Designing a minibinder for a Pleurocapsales 4'-phosphopantetheinyl transferase superfamily protein

A surface that mixes oily and charged side chains poses a chemical problem: a binder must cover the nonpolar patches without cutting polar groups off from water and leaving them unpaired. The target, a 4'-phosphopantetheinyl transferase superfamily protein from Pleurocapsales, presents such a site, built mostly from strands and loops.

Target sequence: MCRAKFSQLISIEQEIYCIEESQGRSLVDQPDLFSAYEKDYCQNKPTPSVSAAGLWCAKQAFIKAAIHLRLEKFNYLDLEIRHYPSGKPRVKLYGHLARQFKEQNIDLDVAIAHTKTLAVASVLLWQALPHNEMV

The 73-residue minibinder meets it with two helices and a tail loop.

Starting binder sequence: DDDEDAKLIALRKKLGKLYKKRFRRLRKRYRNATTPEEKAKIKAKAKSDRAELMKGIKKLEKLFGLDDEDDDQ

Modelled complex:
């Protein structure tokens, strides 16, 4: 239905993470931060800690972007960063997050980038407006 | 470098504010449009501007030496 609806940008947020300061502290080892899928994704990347920082940035940017939606409390595992076959990141939502986003016609874009020392992510939230009121 | 990080954050915030204003104006035009043809043109513009915003974010990342995850290494 994307051709049938106008989508309004309702939020754009970003997060940045300095990877060098995480010496001795691995994001993937923190409990309940990443799913088994996300952990496996990171472990198969050339530099797992850089990839994990990117995913963490994406989750933090999502939390910032969604703050105005007044969401019920949710866990990091209720959002999962996945990738299209092209390698492009996307967010998969679970539980009440998924229901609320579907009910409100909320859609998102995510971008993740990094160097050896820095990870950054942006999350954009879009809301589809009602179909054409006239005819 | 801390100064480069702050500059990246500021530029991305500026880009976001610019596009929030642009989409707000498009929404007003869409609501005020009286014909299906006019509404379709505005929807096409909004779709194009959404794609350009994502390109702008990626361009900014490249200017600061960041590797886009889409390139997957």
């Amino acid at each position: 239905m994307c051709r049938a609806k106008f989508s309004q940008l309702i939020s754009i947020e970003q997060e940045i993470y300095c990877i060098e300061e995480s010496q001795g502290r691995s994001l993937v080892d923190q409990p309940d931060l990443f799913s088994a899928y996300e952990k496996d994704y990171c472990q198969n990347k050339p530099t797992p800690s850089v990839s994990a920082a990117g995913l963490w940035c994406a989750k933090q940017a999502f939390i910032k972007a969604a703050i105005h939606l007044r969401l019920e409390k949710f866990n990091y595992l209720d959002l999962e960063i996945r990738h299209y076959p092209s390698g492009k990141p996307r967010v998969k939502l679970y539980g009440h997050l998924a229901r609320q986003f579907k009910e409100q016609n909320i859609d998102l874009d995510v971008a993740i980038a990094h160097t050896k020392t820095l990870a950054v992510a942006s999350v954009l939230l879009w809301q589809a407006l009602p179909h054409n009121e006239m005819v | 470098d801390d100064d480069e990080d702050a500059k990246l954050i500021a530029l991305r915030k500026k880009l976001g504010k610019l596009y929030k204003k642009r989409f707000r104006r498009l929404r007003k035009r869409y609501r005020n449009a009286t014909t299906p043809e006019e509404k379709a043109k505005i929807k096409a513009k909004a779709k194009s501007d959404r794609a350009e915003l994502m390109k702008g974010i990626k361009k900014l990342e490249k200017l600061f030496g960041l590797d886009d995850e889409d390139d997957d290494q």

Every structure and outcome here reflects a computer model's view of the interface, not a laboratory measurement. Each candidate is made from, and compared with, the best design so far, called the template.

How does Asp5Arg rate as an edit to the binder's first helix?

Prediction: Very harmful, most likely. In the template, Asp5 rests against the target's strand residues Ile16 and Leu118. Arginine reverses the charge and lengthens the side chain, and either could be the trouble. The candidate cannot be placed reliably on the target, so there are no new contacts to settle the cause.

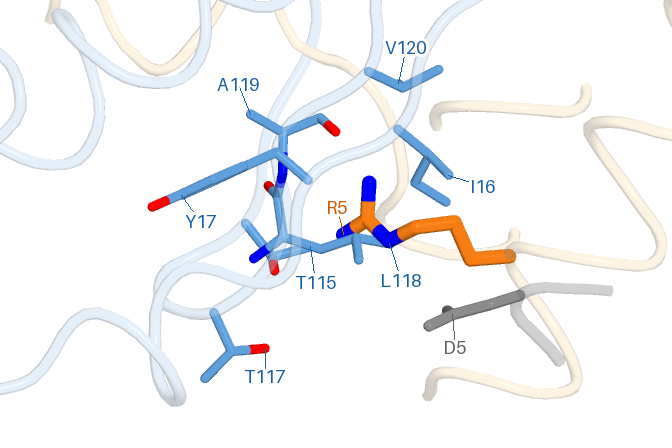
Asp5Arg overlaid on the template's pose, with the old side chain gray, the new one orange, and target residues including Ile16 and Leu118 blue. Dashes in these pictures mark polar contacts in a single prediction; the text counts only contacts that most of the models share.

Would you expect Tyr30Gln to destabilise the binder–target complex?

Prediction: Yes, the complex is likely to be greatly destabilised. Tyr30, in the binder's first helix, lies against Phe6 in a target loop. With glutamine, no dependable binding arrangement emerges. A flexible polar amide is probably a poor substitute for a broad aromatic ring when the surface to cover is phenylalanine.

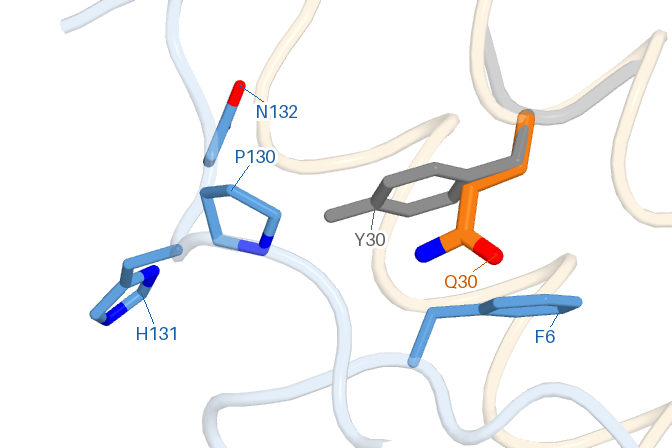
Tyr30Gln on the template's pose, near target Phe6, Pro130 and His131.

In short, what is the expected effect of Ala46Ser with Gln73Leu?

Prediction: They are expected to diminish binding. Serine in the second helix still touches target Phe6, as alanine does, and tail position 73 has no lasting contact in either form. Elsewhere, binder Phe23, Arg27 and Tyr30 lose touch with target Leu9, Leu129 and Phe6, respectively. A hydroxyl beside Phe6 may disturb the fit, though neither edit is tested alone.

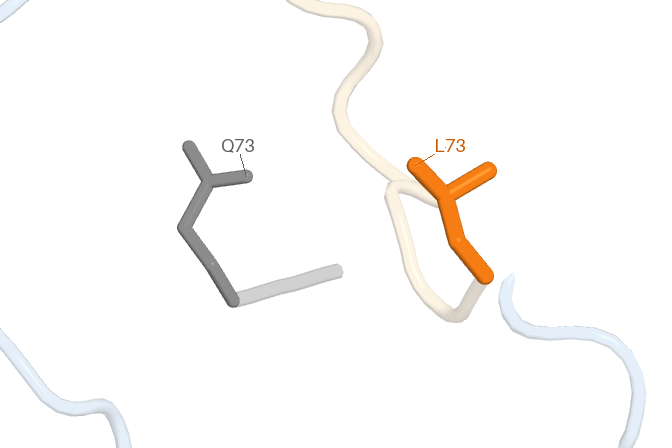
Gln73Leu, with the template overlaid on the candidate's pose and no target residue close enough to draw.

Should I prioritise Tyr19Asp with Glu61Asp when choosing binders to make?

Prediction: No, predicted binding falls sharply. In the template, Tyr19 on the first helix grazes target Leu9, and Glu61 on the second meets target Ala113. The candidate's placement is too uncertain to show what replaces these contacts. A new charge near leucine could be costly, as could a shorter reach at position 61.

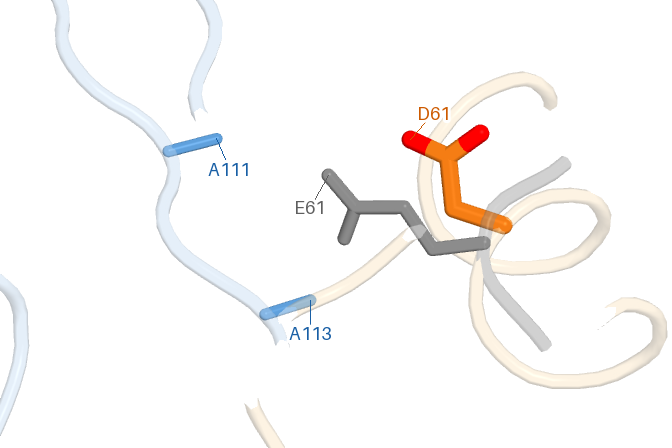
Glu61Asp on the template's pose, beside target Ala111 and Ala113.

How would you rate Arg50Gln together with Asp68Phe?

Prediction: Most likely very harmful. Arg50, on the binder's second helix, forms salt bridges with target Asp107 and Asp109 and leans on Trp126, while Asp68 in the tail only brushes target Ile112 and Ala113. The edited binder has no trustworthy modelled position. Neutral glutamine cannot form salt bridges, a plausible cause, but this pair leaves the role of phenylalanine open.

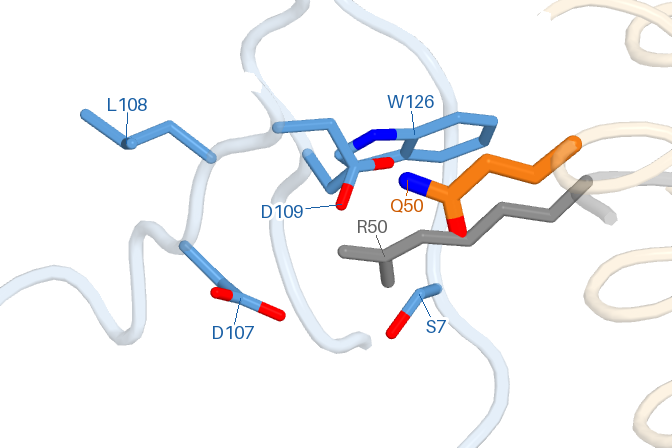
Arg50Gln on the template's pose, with target Asp107, Asp109 and Trp126.

Is Phe23Leu with Gln73Ile likely to destabilise the complex?

Prediction: Yes, severe destabilisation is expected. The binder's Phe23 reaches from the first helix to target Leu9 and Trp126, whereas its Gln73 has no regular partner. No clear bound structure emerges for the candidate. Leucine may cover tryptophan less well than a flat ring does, although the tail edit could also contribute.

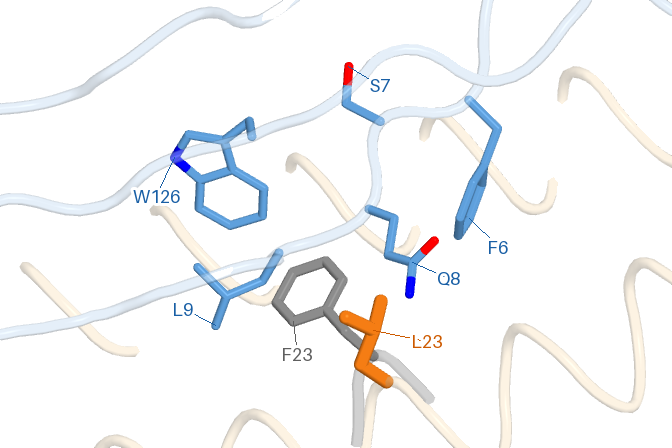
Phe23Leu on the template's pose, near target Phe6, Leu9 and Trp126.

Briefly, what should Tyr30Asn do to binding?

Prediction: It is expected to diminish binding greatly. As with glutamine, the ring that meets target Phe6 is gone and the binder's position becomes uncertain. Amides of different lengths fare alike, which suggests that the large aromatic surface is what matters.

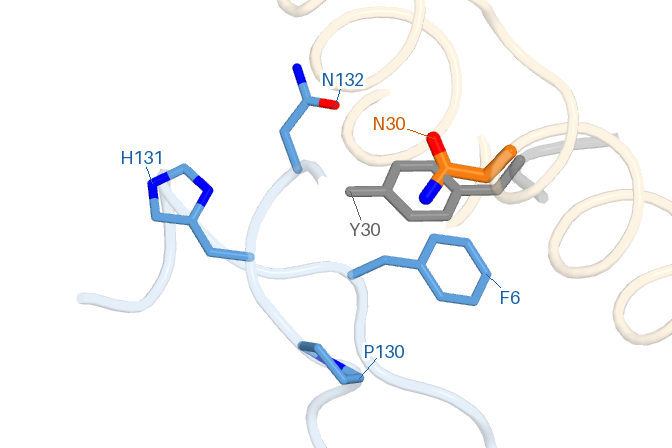
Tyr30Asn on the template's pose, near target Phe6, Pro130 and His131.

Does Arg50Gln on its own deserve priority?

Prediction: No, modelled binding drops steeply. The binder again lacks a reliable placement, so this edit is damaging even without Asp68Phe. Glutamine can form hydrogen bonds, but target Asp107 and Asp109 probably need a positive partner when the binder covers them.

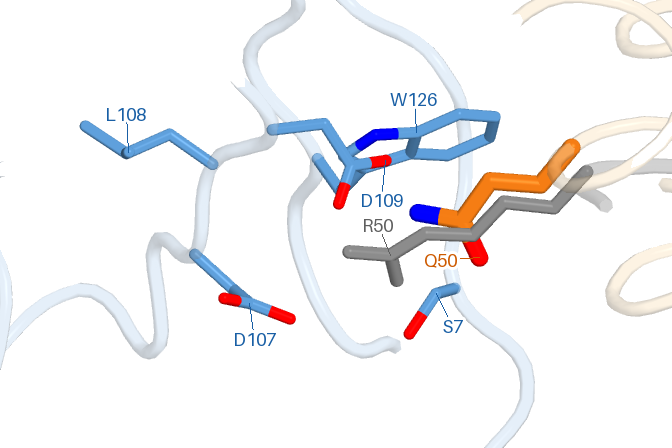
Arg50Gln alone on the template's pose, with target Asp107, Asp109 and Trp126.

How does Lys43Leu rate as a change to the second helix?

Prediction: Highly beneficial, most likely. Leucine touches the same target loop residues as lysine: Ala4, Lys5 and Phe6. It plausibly suits them better by offering a nonpolar surface and removing a positive charge near target Lys5. Elsewhere, binder Arg31 gains a salt bridge to target Glu133, and binder Asp72 loses its bridge to target Lys45. This candidate becomes the template.

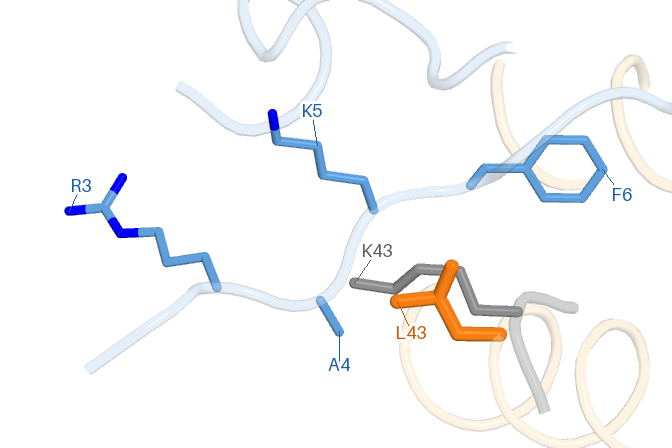
Lys43Leu beside target Ala4, Lys5 and Phe6.

Would Arg31Lys with Arg50Phe make the complex less stable?

Prediction: Yes, it is predicted to be far less stable. In the template, Arg31 on the first helix pairs with target Glu133, and Arg50 with target Asp107 and Asp109. The candidate's contacts cannot be read with confidence. Lysine keeps its position's charge while phenylalanine does not, so position 50 is the likelier culprit.

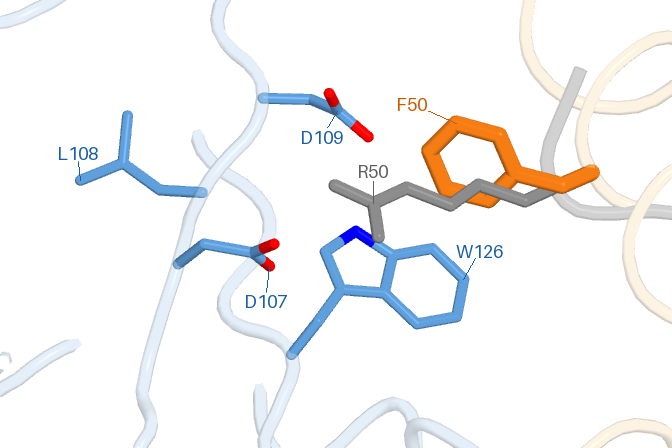
Arg50Phe on the template's pose, facing target Asp107, Asp109 and Trp126.

What effect should I expect from Arg27Lys with Arg50Phe?

Prediction: Expect much weaker binding. Arg27, in the first helix, normally lies along target Phe6 and Leu129, but this candidate has no convincing placement. The effect of lysine cannot be separated out. Still, every candidate lacking Arg50 fares badly, suggesting that an aromatic neighbour for target Trp126 cannot make up for the salt bridges.

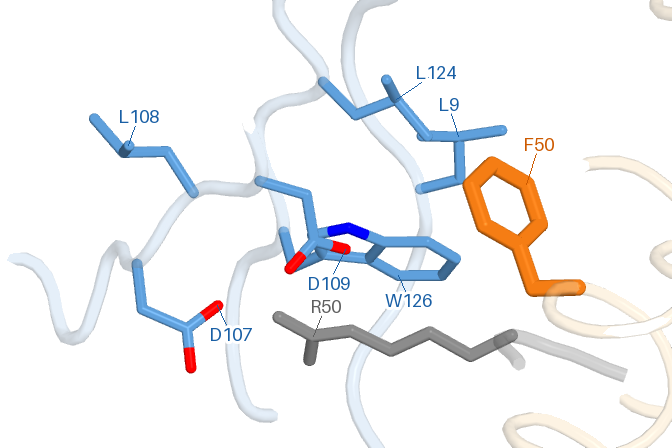
Arg50Phe on the template's pose, among target Asp107, Asp109, Leu124 and Trp126.

Should Glu61Lys go on my list of binders to make?

Prediction: No, predicted binding falls. Lysine keeps glutamate's contacts with target Ala113 and Val120 and adds hydrogen bonds to the target's Ala111 backbone and Ser122. However, binder Arg12 loses its own hydrogen bond to Ser122, and binder Arg31 its salt bridge to target Glu133. The lysine may be competing with Arg12, so new hydrogen bonds need not mean a net gain.

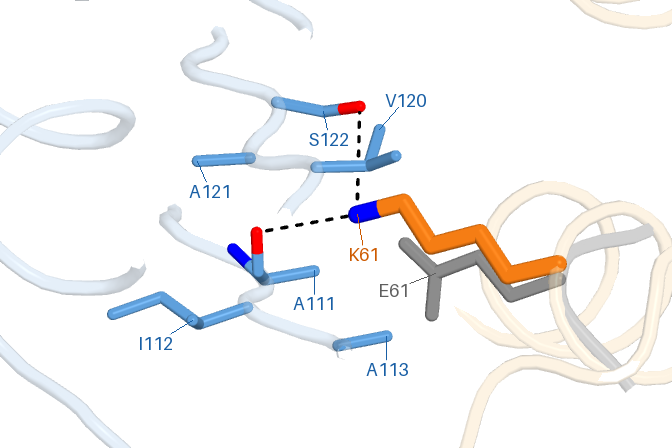
Glu61Lys with target Ala111, Ala113, Val120 and Ser122.

What rating would you give Glu61Phe with Asp68Val?

Prediction: Beneficial, most likely. Phenylalanine covers target Ala111 as well as Ala113 and Val120, and valine settles against Ala113, which aspartate only skims. Trading acids for nonpolar groups seems to suit this oily strand surface, though neither edit can claim the gain alone.

Binder Arg12 and Lys58 also gain contacts with target Ile12 and Ala111, respectively, and binder Glu69 gains a hydrogen bond to target His114. Arg12 gives up hydrogen bonds to target Gln14 and Ser122, and binder Leu66 leaves target Thr115. Both edits join the template.

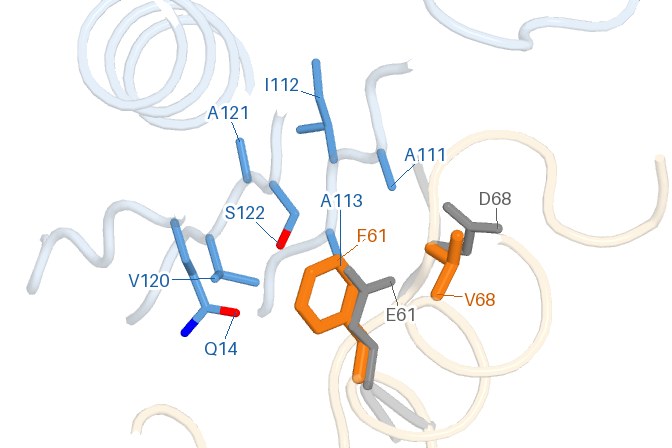
Glu61Phe and Asp68Val near target Ala111, Ala113 and Val120.

Do you expect Tyr19Leu to destabilise the complex?

Prediction: Yes, the complex is likely destabilised. Tyrosine makes only glancing contact with target Leu9, and leucine only glancing contact with Leu9 and Ile12. Binder Phe23 even regains its contact with target Leu9. These contacts do not explain the decline, and the template keeps Tyr19.

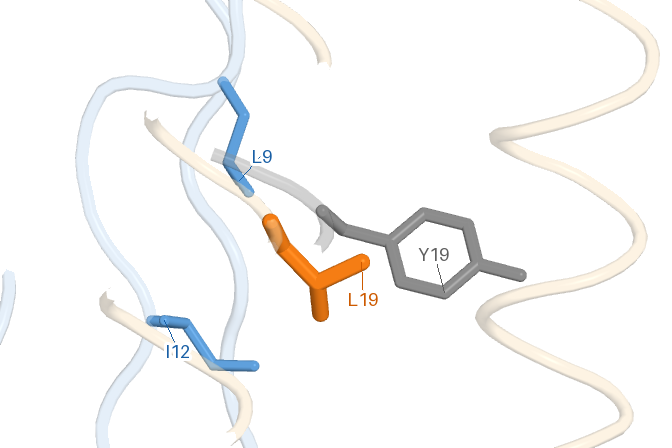
Tyr19Leu near target Leu9 and Ile12.

How should Arg12Leu with Asp70His affect binding?

Prediction: They are expected to enhance it. In the first helix, leucine stays against target Gln14 but gives up arginine's contact with target Ile12, including a hydrogen bond to its backbone. In the tail, histidine keeps aspartate's contacts with target Gly87 and Lys88 and adds Ser86. Binder Asp5, Ile57 and Leu66 also pick up target Leu118, Ser122 and Thr115, respectively. A closer overall fit may explain the gain, which belongs to the pair. Both edits are carried forward.

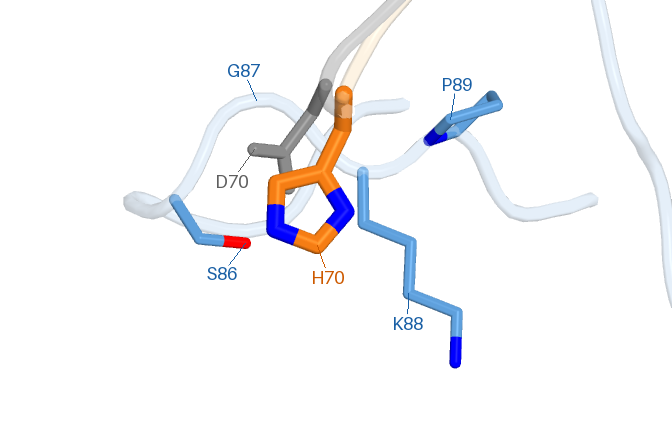
Asp70His beside target Ser86, Gly87, Lys88 and Pro89.

Is there a reason to prioritise Ile9Glu?

Prediction: No particular reason, as predicted binding is about the same. Isoleucine in the first helix sits against target Ile16, whereas glutamate just brushes Gln14 and Ile16. Perhaps this position is exposed enough for the charge to stay in water. The template keeps Ile9.

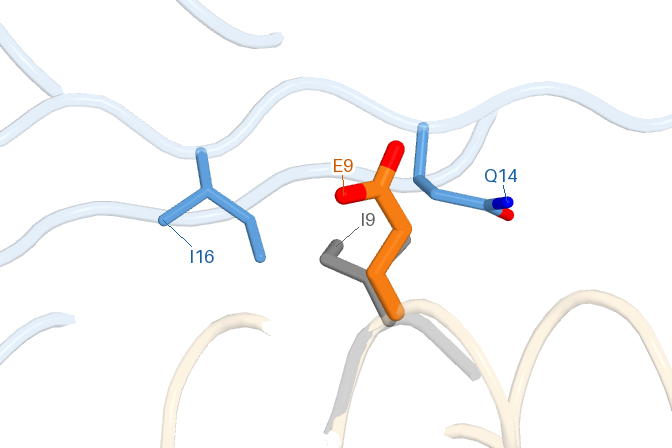
Ile9Glu near target Gln14 and Ile16.

How do Phe23Ile and Arg27Tyr rate together?

Prediction: Neutral, most likely. Isoleucine keeps the contact with target Trp126 and adds Phe6 and Gln8, while tyrosine keeps target Phe6 and Leu129 and also reaches Gln8. Binder Lys20 gains contact with target Ile10, including a hydrogen bond to its backbone, but binder Leu66 loses target Thr115. A ring at position 23 thus appears dispensable in this setting, so its loss alone may not explain the earlier Phe23Leu candidate. The template is unchanged.

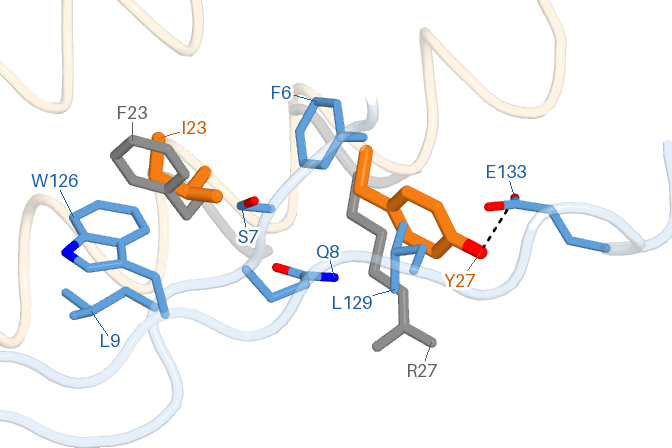
Phe23Ile and Arg27Tyr among target Phe6, Gln8, Trp126 and Leu129.

The best design of the series carries Arg12Leu, Lys43Leu, Glu61Phe, Asp68Val and Asp70His. It is predicted to bind far better than the start, and its interface is modelled with confidence.

Final binder sequence: DDDEDAKLIALLKKLGKLYKKRFRRLRKRYRNATTPEEKAKILAKAKSDRAELMKGIKKLFKLFGLDVEHDDQ

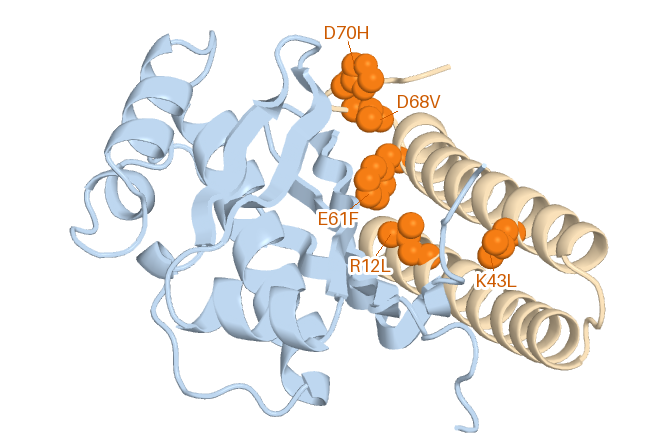
The whole final complex, with the target pale blue, the binder pale orange, and side chains that differ from the start as orange spheres.

What does this target want from a binder? The predictions favour arginine at binder position 50, facing target Asp107 and Asp109 and lying against Trp126. Around target Phe6 they favour largely nonpolar cover, notably the binder's aromatic Tyr30 and aliphatic Leu43, alongside Leu26 and Ala46. Binder Leu53, Met54 and Ile57 cover target Leu124, and the tail's Asp67 and Glu69 make backbone hydrogen bonds to target His114 and Ile112, though no edit probes those positions. Nonpolar Phe61 and Val68 are favoured as a pair near target Ala113, and the binder's Leu12 and His70 are also favoured together.

The predictions argue against removing the charge at binder position 50, or placing an amide at 30, arginine at 5, lysine at 61 or leucine at 19. They leave more freedom at position 9, and at 23 and 27 when those change together. Overall, they favour matching each side chain to the chemistry it faces over simply adding contacts.